The target was adrenal ferredoxin.

Target sequence: MCSEDKITVHFINRDGEKLTAKGKIGDSLLDVVIENNLDIDGFGACEGTLACSTCHLIFEDHIYEKLDAITDEENDMLDLAYGLTDRSRLGCQICLTKSMENMTVRVPDAVADARQSVDVGKNS

Starting minibinder sequence: NRRIRRAYWEYMREKLKPARKRIRRFLRENFPGGSAEVLRRRRRIKRILLRRAMREIEREFQRILHELQHQ

Structure prediction before any mutation:
């Protein structure tokens, strides 16, 4: 029962805007974005199904070092992400812990990446 | 169309599971070893095959969607 334990997380959006949100211990970072209605364009398009890389986030070194080991499923999808870095993970797979209090994560700049789109959805 | 996008992602997730399994088996069988050069080659080929599988799955979904629209 960790529903009453909330921590603060900061997202640096593509335009440099700092978005501050609270999330419950155990929530994924995708859950945090959705529940706080953060305005991150296109984030989490596959709703955590590991069918896209749009929840790609870049972590601080000291946070990244303590994250659970990446699964093969996440790693395969992450390999297709724009702007991949050594501190990159898919946010839908990262759940909040107490040590993440006040951490800052950065939304990658898709314009700076190579043309490696994996978004296969069609506009309707 | 929001329902269509959700159905697409669920379809993709279910179809990617066996596709990923086939790709890993293929890479294990055809690119054994652990040298840095081999690992880089496996990763590059993995990305190519995964993108191909996703395009094929998308085409399958679009065909299904087209058939439902003609009922």
């Amino acid at each position: 029962m960790c529903s009453e334990d909330k921590i603060t997380v900061h997202f640096i959006n593509r335009d440099g805007e700092k978005l501050t949100a609270k999330g419950k211990i155990g929530d994924s970072l995708l859950d945090v974005v959705i529940e706080n209605n953060l305005d991150i364009d296109g984030f989490g398009a596959c709703e955590g199904t590991l069918a896209c890389s749009t929840c790609h986030l870049i972590f601080e070194d000291h946070i990244y070092e303590k994250l659970d080991a990446i699964t093969d499923e996440e790693n395969d999808m992450l390999d297709l992400a724009y702007g991949l870095t050594d501190r990159s993970r898919l946010g839908c797979q990262i759940c909040l812990t107490k040590s993440m209090e006040n951490m800052t994560v950065r939304v990658p700049d898709a314009v700076a990446d190579a043309r490696q789109s994996v978004d296969v959805g069609k506009n309707s | 169309n929001r329902r269509i996008r959700r159905a697409y992602w669920e379809y993709m997730r279910e179809k990617l599971k066996p596709a990923r399994k086939r790709i890993r088996r293929f890479l294990r069988e055809n690119f054994p070893g652990g040298s840095a050069e081999v690992l880089r080659r496996r990763r590059r080929i993995k990305r190519i095959l995964l993108r191909r599988a996703m395009r094929e799955i998308e085409r399958e979904f679009q065909r299904i969607l087209h058939e439902l629209q003609h009922q």

All structures and binding outcomes described here were predicted by computer, and none was measured.

The first design changed the binder's Arg47 to Val, and its predicted binding outperformed that of the starting sequence. Both side chains, on the second helix, rested against the target's Asp79 and Leu80, though the binder shifted its position. Arginine had formed no salt bridge here, so a compact nonpolar group may have been a better neighbor for the leucine. This design became the template, the best so far and the basis for further mutations.

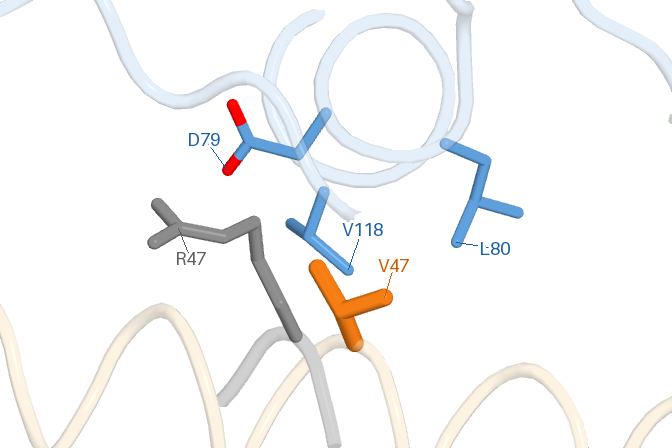
Arg47 to Val beside target Asp79 and Leu80, with the old side chain in gray, the new one in orange and target residues in blue. Each close-up shows one of several predicted models, with close polar atoms joined by dashes; the text follows the consensus of the predictions, so the two can differ.

Carrying Val47 to Ala, the binder formed a weaker predicted interaction than the template did. Alanine only grazed the target's Asp79 and Leu80, suggesting that it was too small to fill the space valine had occupied. Val47 stayed.

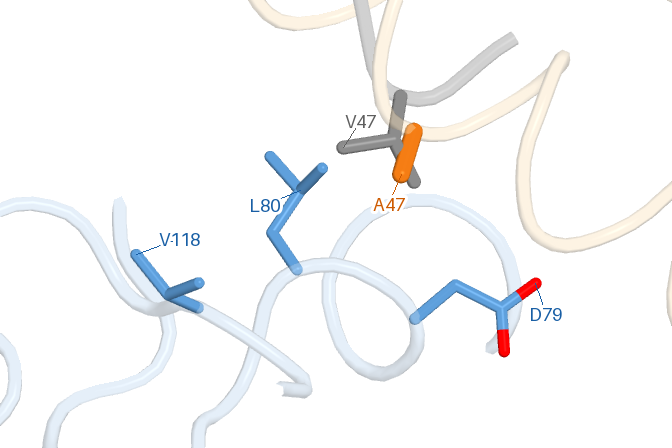
Val47 to Ala beside target Asp79 and Leu80.

With Tyr11 to Phe and Val47 to Arg, the modelled interaction lost strength against the template. Position 11, on the first helix, had no stable contact in either form, while arginine met the target's Asp79 and Leu80 as valine had. The loss agreed with the earlier preference for valine, although Phe11 may also have contributed.

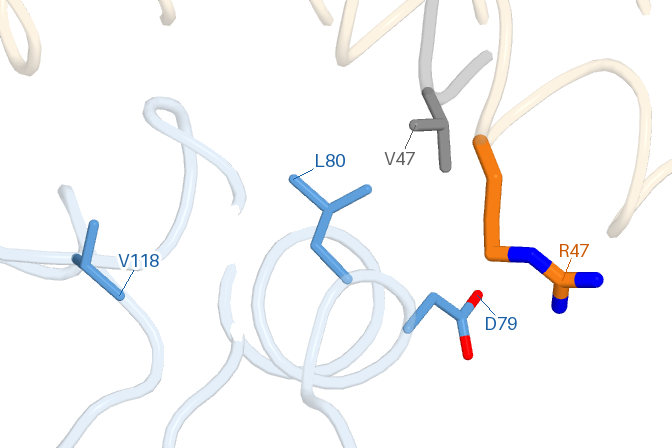
Val47 to Arg beside target Asp79 and Leu80.

Introducing Phe26 to Trp left predicted binding about where it was. The binder settled differently, but neither ring at this first-helix position held on to the target, and the template was unchanged.

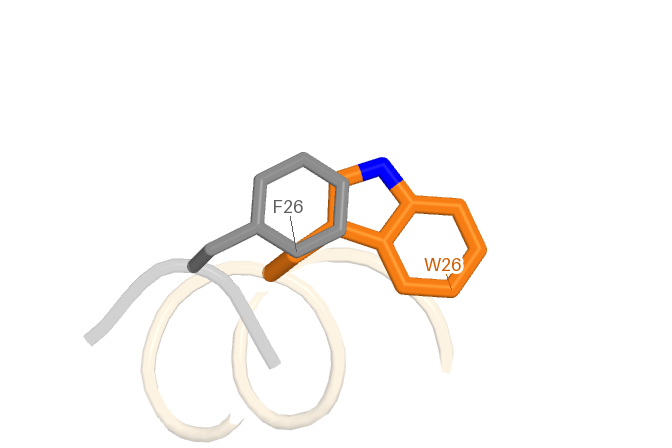
Phe26 to Trp, with no target residue near enough to draw.

Benchmarked against the template, the design with Arg55 to Ala and Glu58 to Asp ranked about equally for predicted binding. Neither second-helix position engaged the target consistently before or after, which may explain the tolerance. The pair was not kept.

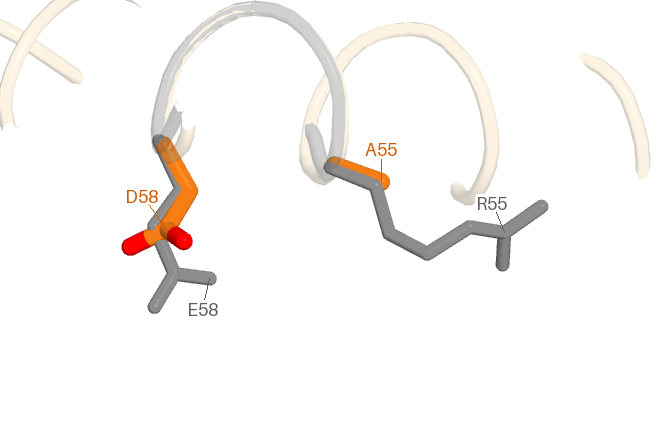
Arg55 to Ala and Glu58 to Asp, with no target residue within drawing range.

Arg43 to Met made the design a looser binder than the template in the prediction. From the second helix, arginine had both leaned on the target's Asp79 and formed a salt bridge with it. Methionine preserved the touch but had no charge to offer, and the binder's Val47 lost its own contact with that aspartate. A side chain of similar length apparently could not replace the positive charge, so Arg43 remained.

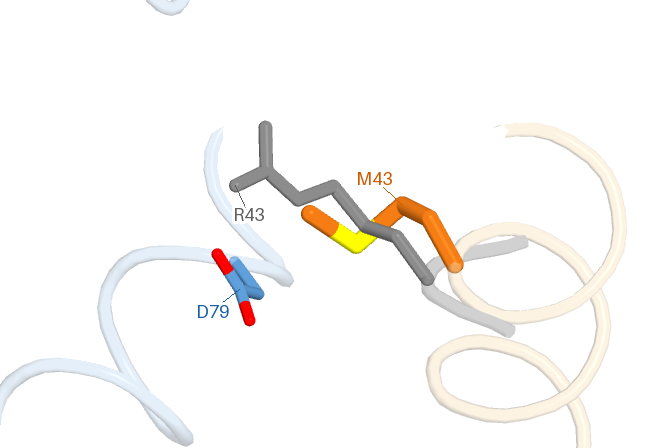
Arg43 to Met near target Asp79, with the old binder overlaid on the new pose.

The Trp9 to Met design underperformed the template in computed binding. Tryptophan, on the first helix, had lain against the target's loop residues Ala45, Cys46 and Ala51 and hydrogen bonded to the Ala45 backbone. Methionine reached only Cys46, and the binder moved. These loops seemed to suit a broad ring better than a flexible chain, and the mutation was dropped.

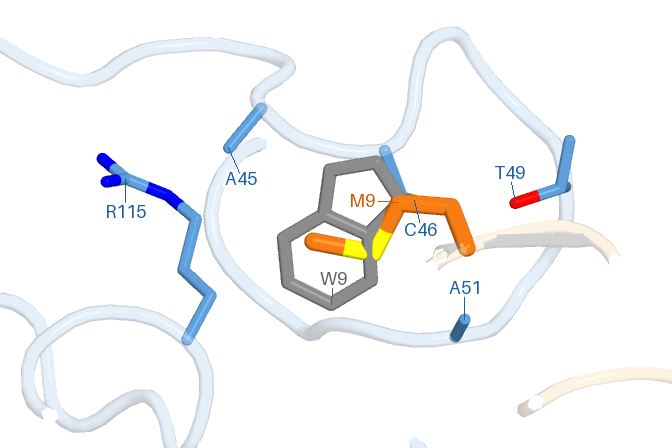
Trp9 to Met near target Ala45, Cys46 and Ala51, with the old binder overlaid on the new pose.

Carrying Trp9 to Tyr and Arg13 to Ala, the binder formed a stronger predicted interaction than the template. Tyrosine kept a ring against the target's Ala45 and Cys46 but gave up the hydrogen bond and the Ala51 contact. One helical turn along, Arg13 had touched the target's Thr49, hydrogen bonded to its backbone and made a salt bridge with Glu73, whereas alanine merely brushed Thr49 and Ala51. These thinner contacts did not explain the gain, and neither mutation could be credited alone. Both entered the template.

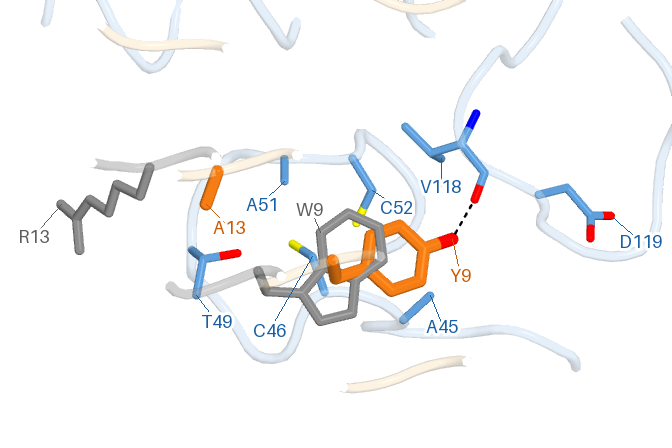
Trp9 to Tyr and Arg13 to Ala among target Ala45, Cys46, Thr49 and Ala51.

With Tyr9 to Trp and Arg25 to Ala, the computed interaction lost strength against this new template. Tryptophan added the target's Ala51 and Cys52 to the surface tyrosine had covered, while position 25, also on the first helix, had no lasting contact either way. Touching more of the target did not guarantee a better design, though either mutation could have caused the loss. Both were discarded.

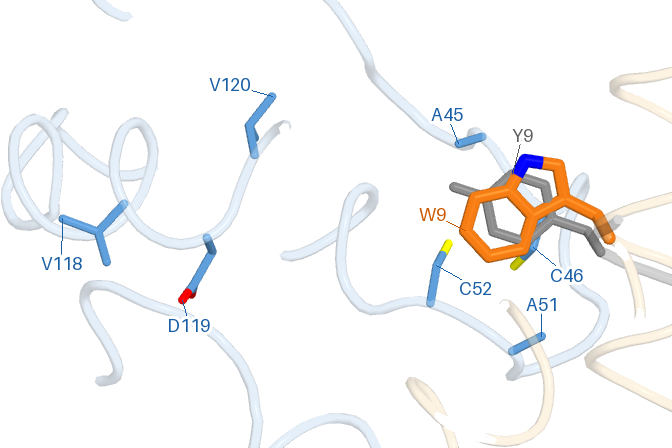
Tyr9 to Trp beside target Ala45, Cys46, Ala51 and Cys52.

Introducing Tyr8 to Trp and Lys46 to Asn lowered predicted binding sharply. Neither ring at position 8 on the first helix had a steady partner. Lys46, on the second, had lain against the target's Asp76 and Asp79 and formed salt bridges with both, while the shorter, neutral asparagine managed only a hydrogen bond to Asp76. The binder's Arg43 also stopped packing against Asp79, although its Arg24 gained packing and a salt bridge with the target's Asp72. Losing the lysine was the likelier cause, and the template stood.

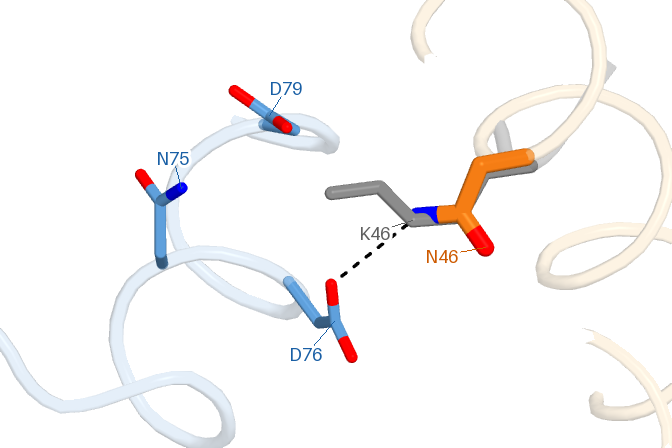
Lys46 to Asn facing target Asn75, Asp76 and Asp79.

Set against the template, the design with Lys46 to Met and Glu58 to Asp ranked far lower for predicted binding. Methionine touched the target's Asp76, but the lysine's salt bridges were gone, and position 58 still had no regular partner. The binder shifted, its Val47 left the target's Asp79, and its Arg24 again paired with Asp72. With polar and nonpolar replacements both accompanying large losses, this acidic patch appeared to need a positive charge. Lys46 was retained.

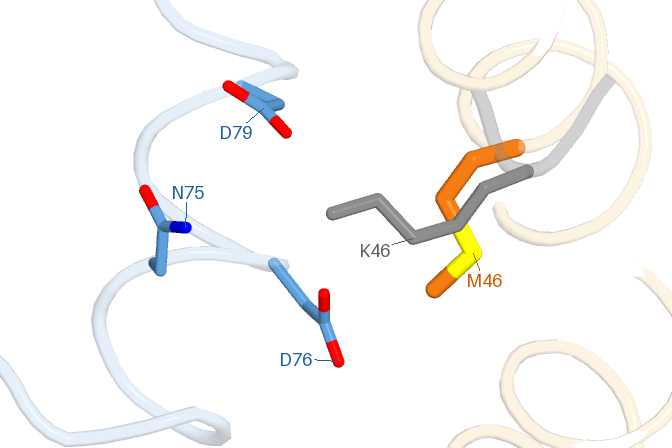
Lys46 to Met facing target Asn75, Asp76 and Asp79.

Phe26 to Trp, tried on the updated template, gave a binder predicted to be neither tighter nor looser. The position again made no stable contact. The salt bridge between binder Arg24 and target Asp72 appeared here too, without evident benefit, and Phe26 stayed.

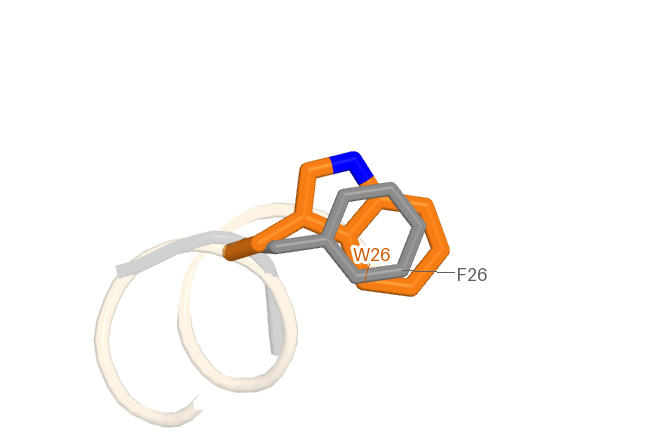
Phe26 to Trp, with no target residue close enough to show.

The design with Leu16 to Trp and Arg55 to Asn outperformed the template in predicted binding. Leucine, on the first helix, had touched the target's loop at Ala51, whereas tryptophan reached Met77 and Leu80, nonpolar helical residues well suited to a large ring. Position 55 remained without a steady contact.

As the binder repositioned, its Tyr9 gained the target's Cys52 and its Arg24 paired with Asp72. Its Arg43 and Lys46 stopped packing against Asp79 while keeping their salt bridges, and its Val47 lost Leu80. The new hydrophobic contact was a plausible source of the gain, but the mutations came together, and both joined the template.

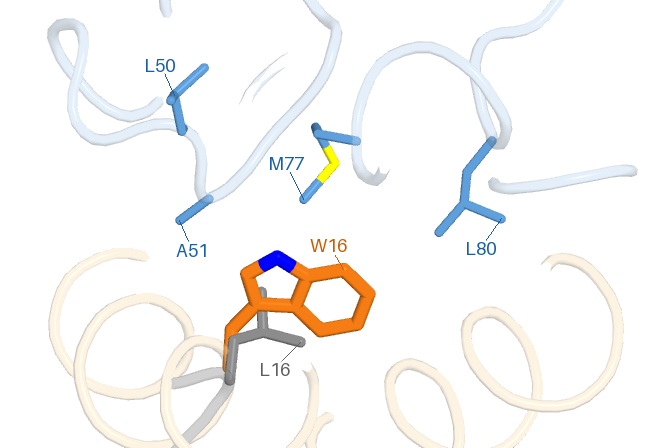
Leu16 to Trp among target Leu50, Ala51, Met77 and Leu80.

Carrying Arg3 to Leu and Tyr9 to Trp, the binder formed a modelled interaction that roughly matched the template's. Position 3, early in the first helix, had no persistent contact, and either ring at position 9 covered the target's Ala45, Cys46 and Cys52. Binder Trp16 gained a hydrogen bond to the backbone of target Leu50, while binder Met12 lost touch with target Ala51. The template stayed as it was.

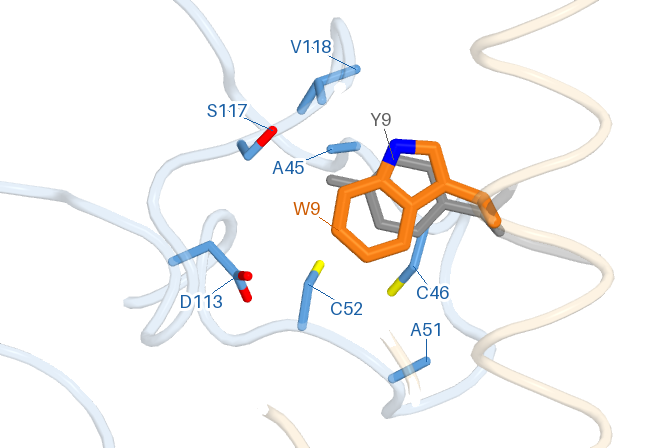
Tyr9 to Trp near target Ala45, Cys46 and Cys52.

With Tyr9 to Trp and Trp16 to Leu, the predicted interaction lost a great deal of strength against the template. Trp9 added the target's Ala51 to its contacts, and Leu16 returned to that same alanine, leaving Met77 and Leu80. The binder moved, restoring the packing of its Arg43 against Asp79 and its Val47 against Leu80. Because Trp9 had just been tolerated alongside Trp16, the comparison pointed to the loss of Trp16 as the main cost. Neither mutation was kept.

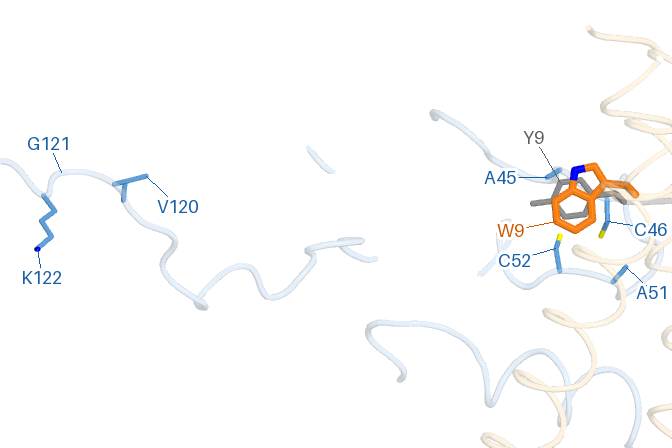
Tyr9 to Trp alongside target Ala45, Cys46, Ala51 and Cys52.

Introducing Tyr8 to Asn and Arg43 to Lys lowered computed binding. Lysine preserved the salt bridge to the target's Asp79. Asn8 hydrogen bonded to the target's Arg115, where tyrosine had lacked a stable partner, and the shifted binder also brought its Met12 and Glu58 against that arginine. The contacts gave no clear reason for the decline, and the pair was set aside.

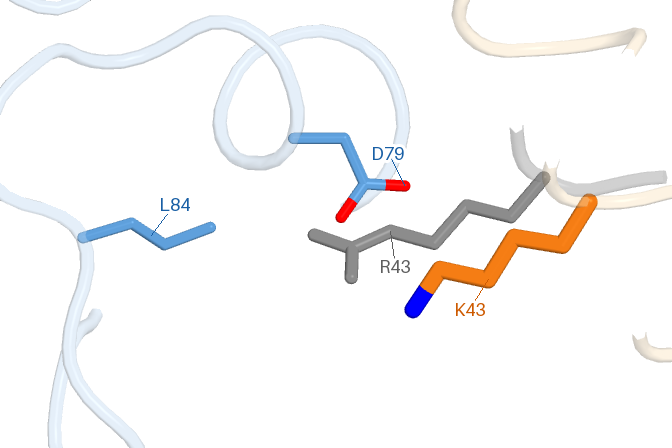
Arg43 to Lys near target Asp79 and Leu84.

The best design overall carried Trp9 to Tyr, Arg13 to Ala, Leu16 to Trp, Arg47 to Val and Arg55 to Asn. It was predicted to bind far better than the starting sequence, with a confidently modelled interface.

Final sequence: NRRIRRAYYEYMAEKWKPARKRIRRFLRENFPGGSAEVLRRRRRIKVILLRRAMNEIEREFQRILHELQHQ

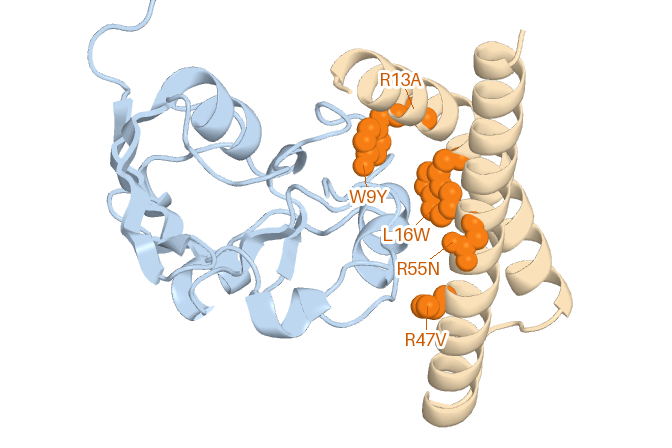
The whole final complex, with the target in pale blue, the binder in pale orange and side chains that differ from the start as orange spheres.

Against this target, the predictions favored positive charges facing the acidic residues Asp72, Asp76 and Asp79. The binder supplied them through Arg20, Arg24, Arg43 and Lys46, with the mutations supporting arginine at 43 and lysine at 46. They also favored nonpolar cover for the target's Met77 and Leu80, provided by a large ring at binder position 16 together with the binder's Leu50, Met54 and Arg51, which were never varied. Binder position 47 did best with valine, and position 9 with an aromatic ring against the target's loops, next to binder Met12. Tyrosine served there, although tryptophan was tolerated in one setting.

The predictions argued against neutral residues at binder positions 43 and 46, methionine at 9, a return to leucine at 16, and alanine or arginine at 47. Designs that changed only positions without steady target contacts brought no predicted gain.